Q: The target is PurS, a phosphoribosylformylglycinamidine synthase subunit from Methanocalculus: MKFDLIITISLKEGMLNPEAGAIQRAIAHLGYTTDQVKTSDQFRITLDAEDKEKAEDIGRDICERLLANPVIHRYDIEVL

The starting binder is a nanobody, numbered sequentially along its chain: QVQLVESGGGLVQAGDSLTLSCAASGRTSSIEQMGWFRQHPGKEREFVASIGVTTGYTYYADSVKGRFTISRDDVKNMVYLQMNSLKPEDTAVYYCAAFKRTYNDPIAEDVAYWGQGTQVTVSS

Modelled complex:
């Protein structure tokens, strides 16, 4: 069966995010004060799997072995 | 609409065991992960444990690994937290939580639905 995986990769709480800091400063240059900027990467992956459970397992494996560094990242998986 | 109702909290001694239960009702088909957070007095809610609805995959905070076990009864839409070797620092209000996605490192901002909380007090 075909499944769409929506995978979102972001930094764990407490990790420095220089990109977000730079964006926050740029937003201030536009005239807007913000409390926080967070960033994430999102991947939409279409694949074949036996069932939803197997699709989620494949998604987790892709995150753990390729897309995320478990020391600094967190991720979430949605199976469509 | 999802409703989460916790039970099983109470006062225990250090070293004791306690089991928390959470019953989920309503439109639960959108729930992909369930779990527990806890809130110490004056602190923010912190993640304790979670279990995937589809895969049964479990995640634990480092502070509870080896002592706490999360489990789920799919038929009853029940989630359980078995808490062994309890310590005074485990004293908190424990909240059942439900998520619409599967997170490897859940935080309170990820939670779609919260329970009302149940007090666990561990005396030394």
């Amino acid at each position: 069966m075909k499944f769409d995986l929506i995978i979102t990769i972001s930094l764990k709480e407490g990790m420095l995010n220089p990109e977000a800091g730079a964006i926050q400063r740029a937003i201030a240059h536009l005239g807007y004060t913000t409390d926080q900027v967070k960033t994430s990467d999102q991947f939409r992956i279409t694949l074949d799997a036996e069932d939803k459970e197997k699709a989620e397992d494949i998604g987790r494996d892709i995150c753990e072995r390729l897309l995320a560094n478990p020391v600094i990242h967190r991720y979430d998986i949605e199976v469509l | 609409q999802v409703q989460l109702v916790e039970s099983g909290g109470g006062l225990v001694q250090a070293g004791d065991s306690l089991t928390l239960s959470c019953a989920a009702s309503g439109r639960t088909s959108s729930i992909e992960q369930m779990g527990w957070f806890r809130q110490h007095p004056g602190k923010e809610r912190e993640f304790v444990a979670s279990i995937g609805v589809t895969t049964g995959y479990t995640y634990y905070a480092d502070s509870v690994k080896g002592r706490f076990t999360i489990s789920r009864d799919d038929v009853k839409n029940m989630v359980y937290l078995q808490m062994n070797s309890l310590k005074p620092e485990d004293t908190a209000v424990y909240y059942c939580a439900a998520f619409k996605r599967t997170y490897n490192d859940p935080i309170a901002e990820d939670v779609a639905y919260w329970g009302q909380g149940t007090q666990v007090t561990v005396s030394s």

Where does it sit?

A: Its CDR3 loop pairs with the target strand spanning R74 to E78, while CDR1 and CDR2 meet a charged target helix bearing K52, E53, E56, D57 and R60. All structures and binding outcomes here are computed, not measured. Each step is compared with the reference, the best design so far.

Q: Binder T55, in CDR2, touches target E53 and hydrogen-bonds to E56. Is predicted binding lost with T55H?

A: Yes, it declines. Histidine keeps the bond to target E56 but loses E53, perhaps because its ring fits the helix less well.

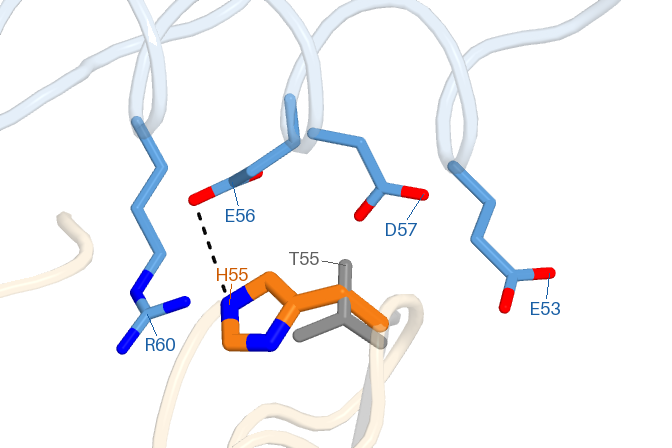
T55H near target E53, E56, D57 and R60, with the old side chain gray, the new orange and target residues blue. The close-ups each come from a single predicted structure, whose polar contacts are dashed; a bond that most other predictions lack is treated as absent in the text.

Q: Binder Y57, in CDR2, rests against target R60. Is Y57D predicted to bind more strongly or more weakly?

A: Far more weakly. The aspartate forms a salt bridge with target R60 but lies near the target's own D57, so repulsion may outweigh the gain.

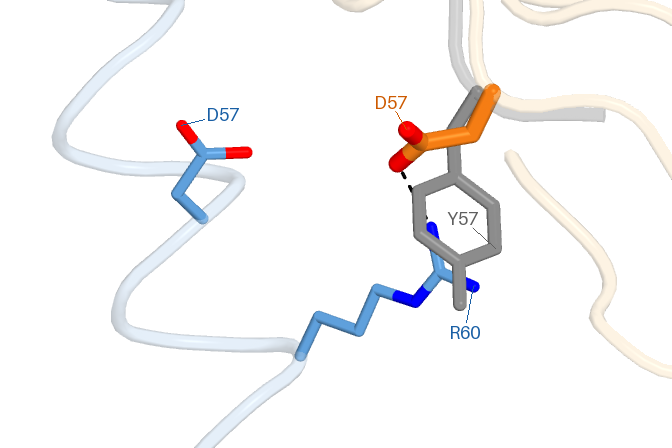
Y57D beside target D57 and R60.

Q: Binder D105, in CDR3, has a backbone hydrogen bond to target R74. Could D105I give a tighter hold?

A: No, a much looser one is predicted. No reliable pose emerges, so contacts cannot explain why.

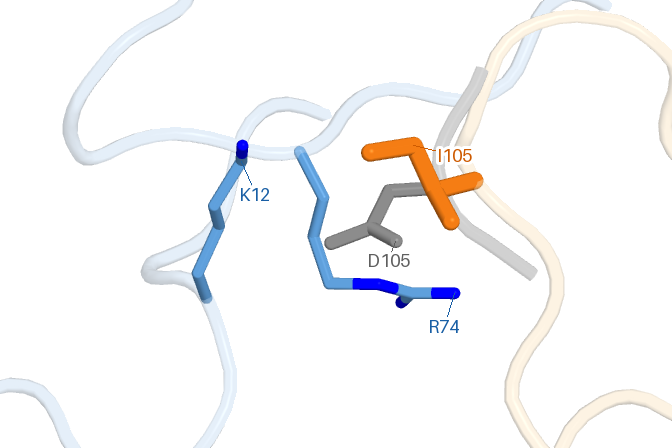
D105I overlaid on the earlier pose, with target K12 and R74.

Q: Binder T102, in CDR3, hydrogen-bonds to target E56 and pairs backbones with I77. Would I regret ordering T102K?

A: Probably; modelled binding gets worse. Lysine keeps the backbone pairing and forms a salt bridge with target E56, but compact threonine may suit this strand better.

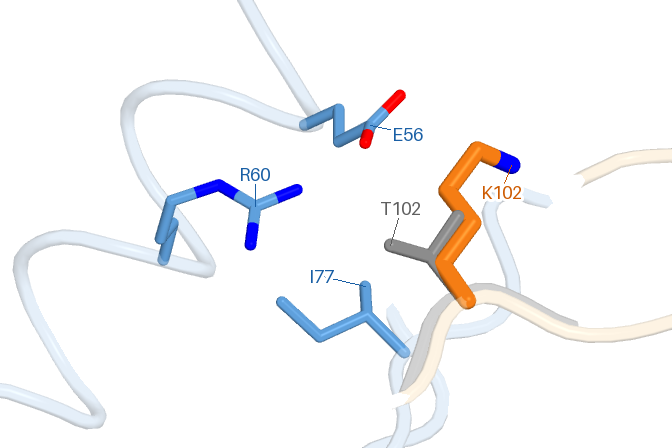
T102K with target E56, R60 and I77.

Q: Binder Y59, in CDR2, hydrogen-bonds to target R60, and binder T102 to target E56 and I77. Is Y59W+T102Y a predicted improvement on the reference?

A: No, a setback. Binder Y102 keeps the backbone bond and spreads across target E56, R60, Y75 and I77, while the tryptophan finds no lasting contact. Either substitution could be responsible.

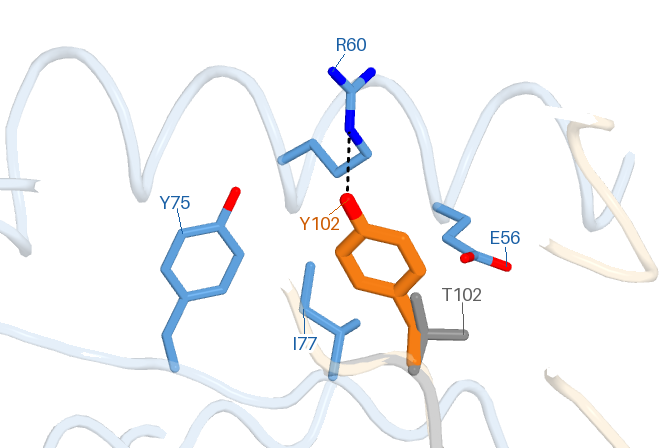
T102Y among target E56, R60, Y75 and I77.

Q: In CDR3, binder R101 forms salt bridges with target D76 and E78, and binder Y103 leans on that same D76. Tell me if R101I+Y103L compromises binding.

A: Yes, severely in the prediction, leaving the binder's placement uncertain. Losing the salt bridges is a plausible cause, though the substitutions aren't separated.

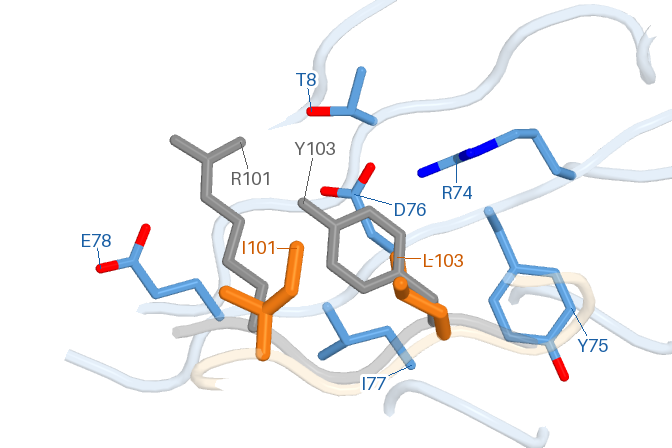
R101I+Y103L with target T8 and R74 through E78.

Q: Binder Y57 contacts target R60, and CDR3's I107 lies against target E13 and R74. Is binding lost with Y57Q+I107Q?

A: No, it's predicted to be roughly preserved, and the starting design remains the reference. Binder Q57 still meets target R60, while Q107 only grazes target R74. A new salt bridge from binder E109 to R74 may offset binder T102 losing its bond to target E56.

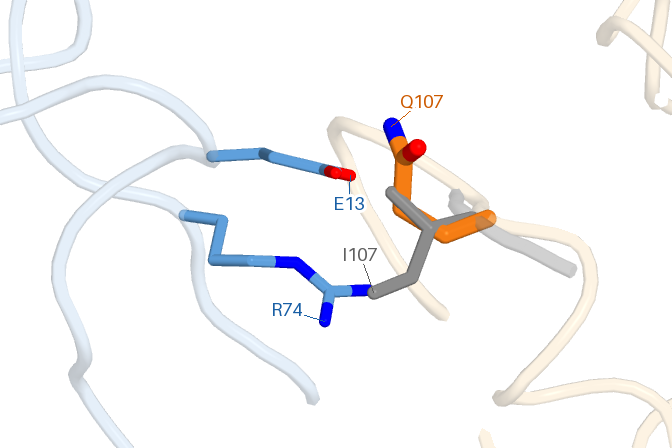
I107Q beside target E13 and R74.

Q: Binder D110, in CDR3, has a salt bridge with target R74. Pick the word for D110E's predicted binding: stronger or weaker?

A: Weaker, by a lot. The bridge survives, but binder T54 loses target E53 and binder Y59 its bond to target R60. The longer side chain may shift the whole binder.

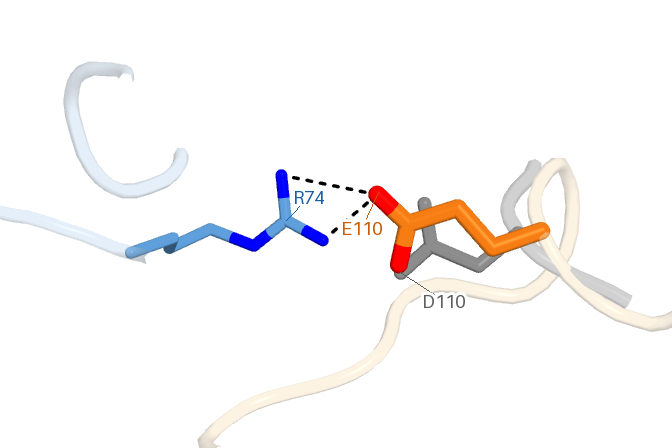
D110E with target R74.

Q: Binder Y103 sits against target D76. Could Y103I tighten the hold?

A: Yes, a tighter hold is predicted, and this becomes the reference. Isoleucine still touches target D76. Binder Y57 and Y59 gain hydrogen bonds to target D57 and Y75, respectively, although contacts with target E53 and the salt bridge to E78 go. Isoleucine branches close to the backbone, which may favor strand pairing.

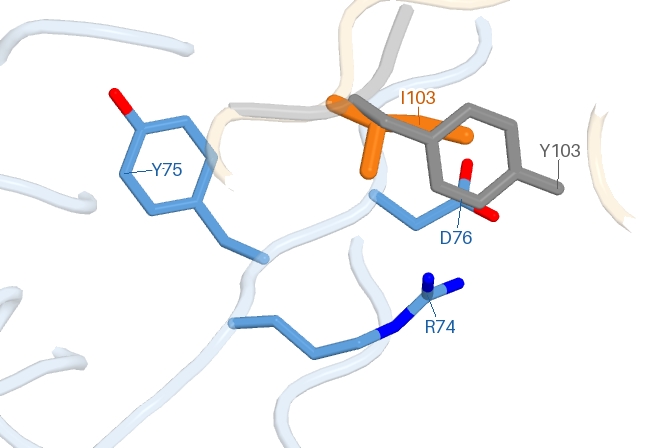
Y103I with target R74, Y75 and D76.

Q: Binder I103 now contacts target D76. Is I103L something I'd regret ordering?

A: Probably; computed binding worsens. Leucine also reaches D76, but binder Y57 loses its contacts with target D57. These side chains are isomers, so shape probably matters here.

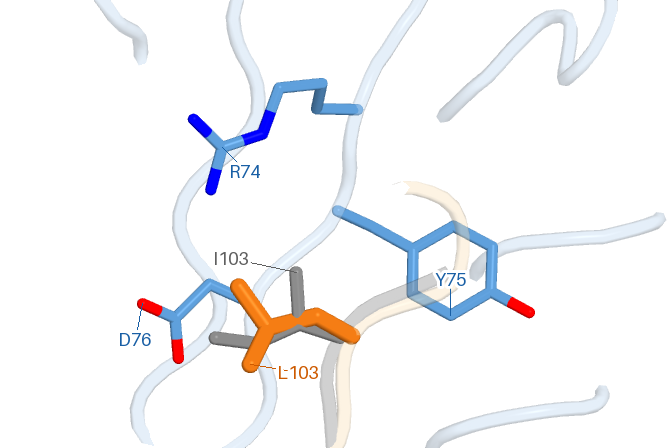
I103L with target R74, Y75 and D76.

Q: Binder Y57 hydrogen-bonds to target D57 and touches R60. Binder D110 pairs with target R74, near the like-charged D76. Is Y57R+D110N predicted to improve on the reference?

A: No, it falls behind. The arginine bridges to target D57 but approaches positive R60. The asparagine only brushes target R74, which now pairs with binder D105. Repulsion or the lost D110 bridge could explain it.

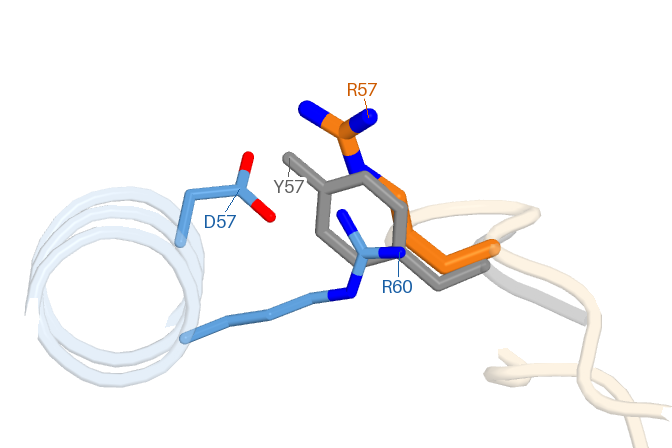
Y57R beside target D57 and R60.

Q: Binder E32, in CDR1, forms a salt bridge with target K52 near negative E56. Binder Y59 hydrogen-bonds to target R60 and Y75. Does E32F+Y59Q compromise binding?

A: Yes, predicted binding suffers badly. Phenylalanine touches target V79, and glutamine has no stable partner. Losing the K52 bridge may matter, but so may losing the aromatic ring at binder position 59.

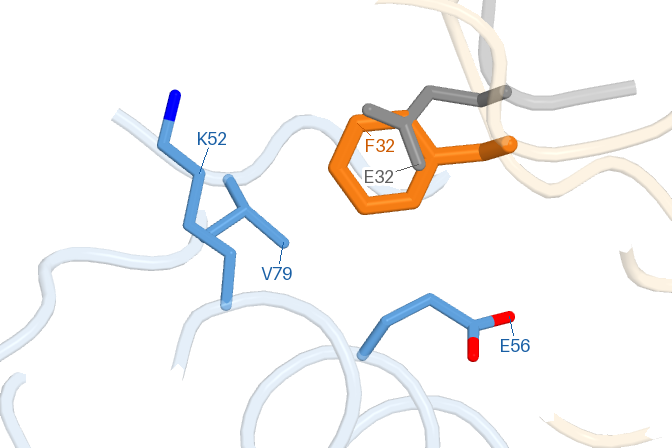
E32F with target K52, E56 and V79.

Q: Binder Y59 bonds to target R60 and Y75, while binder R101 bridges to target D76 and touches E78. Is binding lost with Y59F+R101H?

A: No, a gain is predicted, and both join Y103I in the reference. Phenylalanine rests against target Y75, and histidine hydrogen-bonds to target D76 while still touching E78. Binder D105 gains a salt bridge with target K12. The smaller side chains may seat better, though neither can take sole credit.

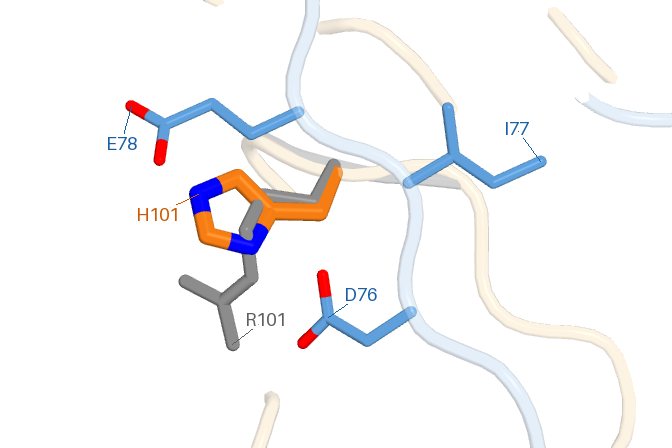
R101H with target D76, I77 and E78.

Q: Binder T55 now only skims target E53, E56 and D57, and binder I107 lightly touches target E13 and R74. Is T55R+I107D expected to be stronger or weaker?

A: Weaker. The arginine forms a salt bridge with target D57 and the aspartate with target R74. The aspartate also nears target E13, so repulsion might contribute.

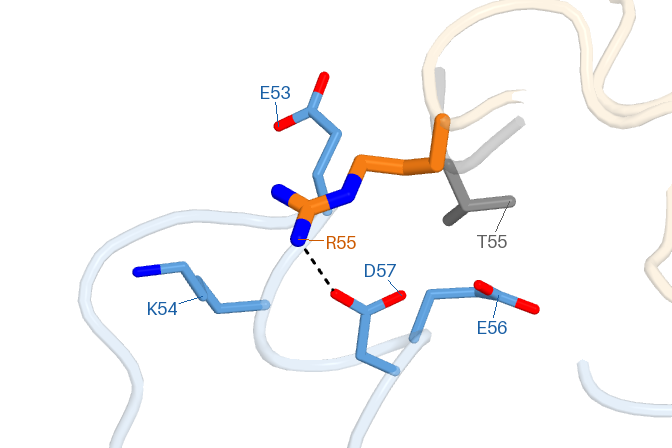
T55R with target E53, K54, E56 and D57.

Q: Binder N104, in CDR3, hydrogen-bonds to the backbone of target H73 and Y75 and nestles against R74 and Y75. Could N104E give a tighter hold?

A: No, the predicted hold is far looser. Without a trustworthy pose the reason is tentative, but glutamate is longer and cannot donate hydrogen bonds as asparagine's amide does.

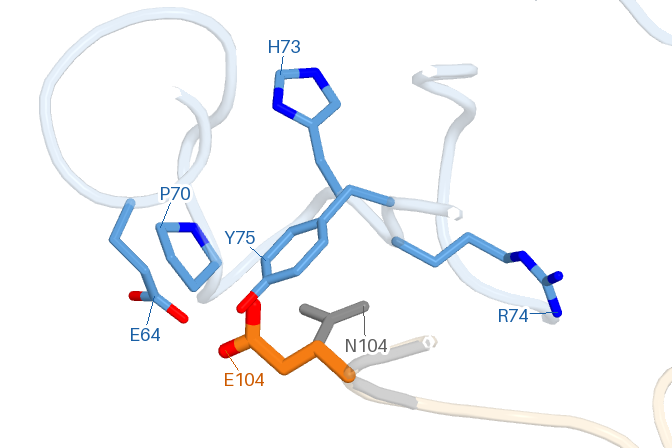
N104E overlaid on the earlier pose, with target E64, P70, H73, R74 and Y75.

Q: Binder Y57 leans on target R60, and binder H101 bonds to target D76 and touches E78. Would I regret ordering Y57R+H101R?

A: Probably; modelled binding gets much worse. Binder R57 and R101 form salt bridges with target D57 and D76, respectively, but R57 sits near target R60. Repulsion and the cost of fixing flexible side chains may outweigh the bridges.

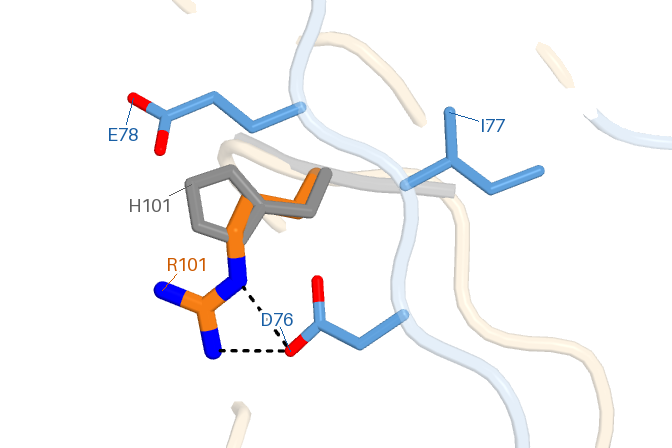
H101R with target D76, I77 and E78.

Q: Is Y57R alone, replacing that tyrosine against target R60, a predicted improvement?

A: No, it's worse. Arginine again pairs with target D57 beside the like-charged R60, which probably repels it. The loss is smaller than with H101R added, suggesting histidine is preferable at binder position 101, at least alongside R57.

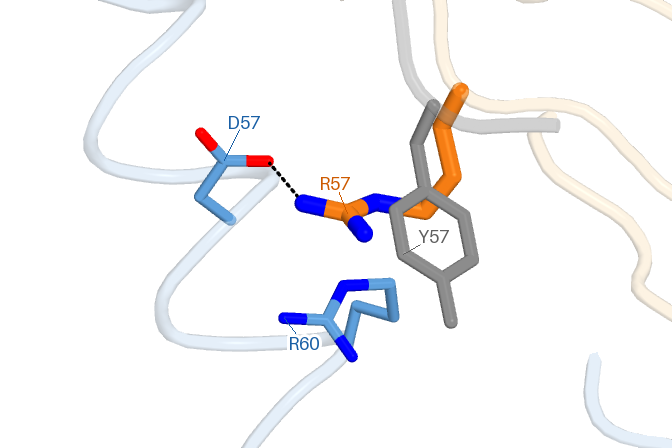
Y57R with target D57 and R60.

Q: Which design comes out best overall?

A: Y59F+R101H+Y103I, predicted to bind far better than the start, with a confidently modelled interface: QVQLVESGGGLVQAGDSLTLSCAASGRTSSIEQMGWFRQHPGKEREFVASIGVTTGYTFYADSVKGRFTISRDDVKNMVYLQMNSLKPEDTAVYYCAAFKHTINDPIAEDVAYWGQGTQVTVSS

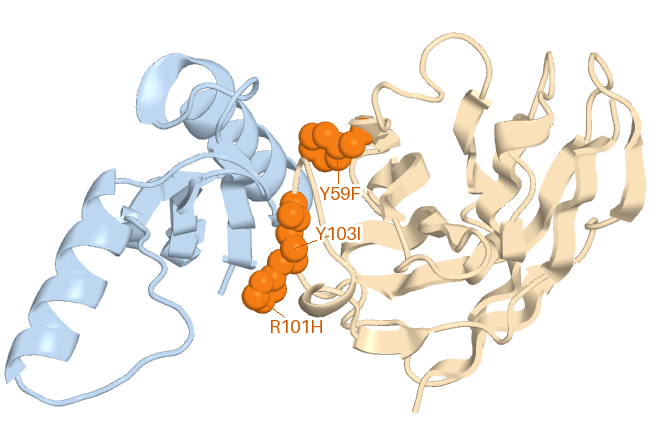
The final complex, with the target pale blue, the binder pale orange and the substituted side chains as orange spheres.

Q: What does this target want from a binder?

A: The predictions favor a CDR3 that pairs with the target's strand, through binder T102 against target I77 and binder N104 against target H73 and Y75. Beside target D76, they favor histidine at binder position 101 and isoleucine at 103, the one gain traced to a single substitution.

Around that core, they favor keeping the binder's acidic E32, D105 and D110 opposite target K52, K12 and R74, with aspartate preferred to glutamate at 110. Uncharged side chains suit CDR2, with binder Y57 against target R60 and binder F59 against target Y75.

They disfavor either charge at binder position 57, where target D57 and R60 lie together, and the larger residues tried at 55, 102 and 104. An added salt bridge is a poor guide on this mixed-charge surface: several variants gain one and are still predicted to bind more weakly.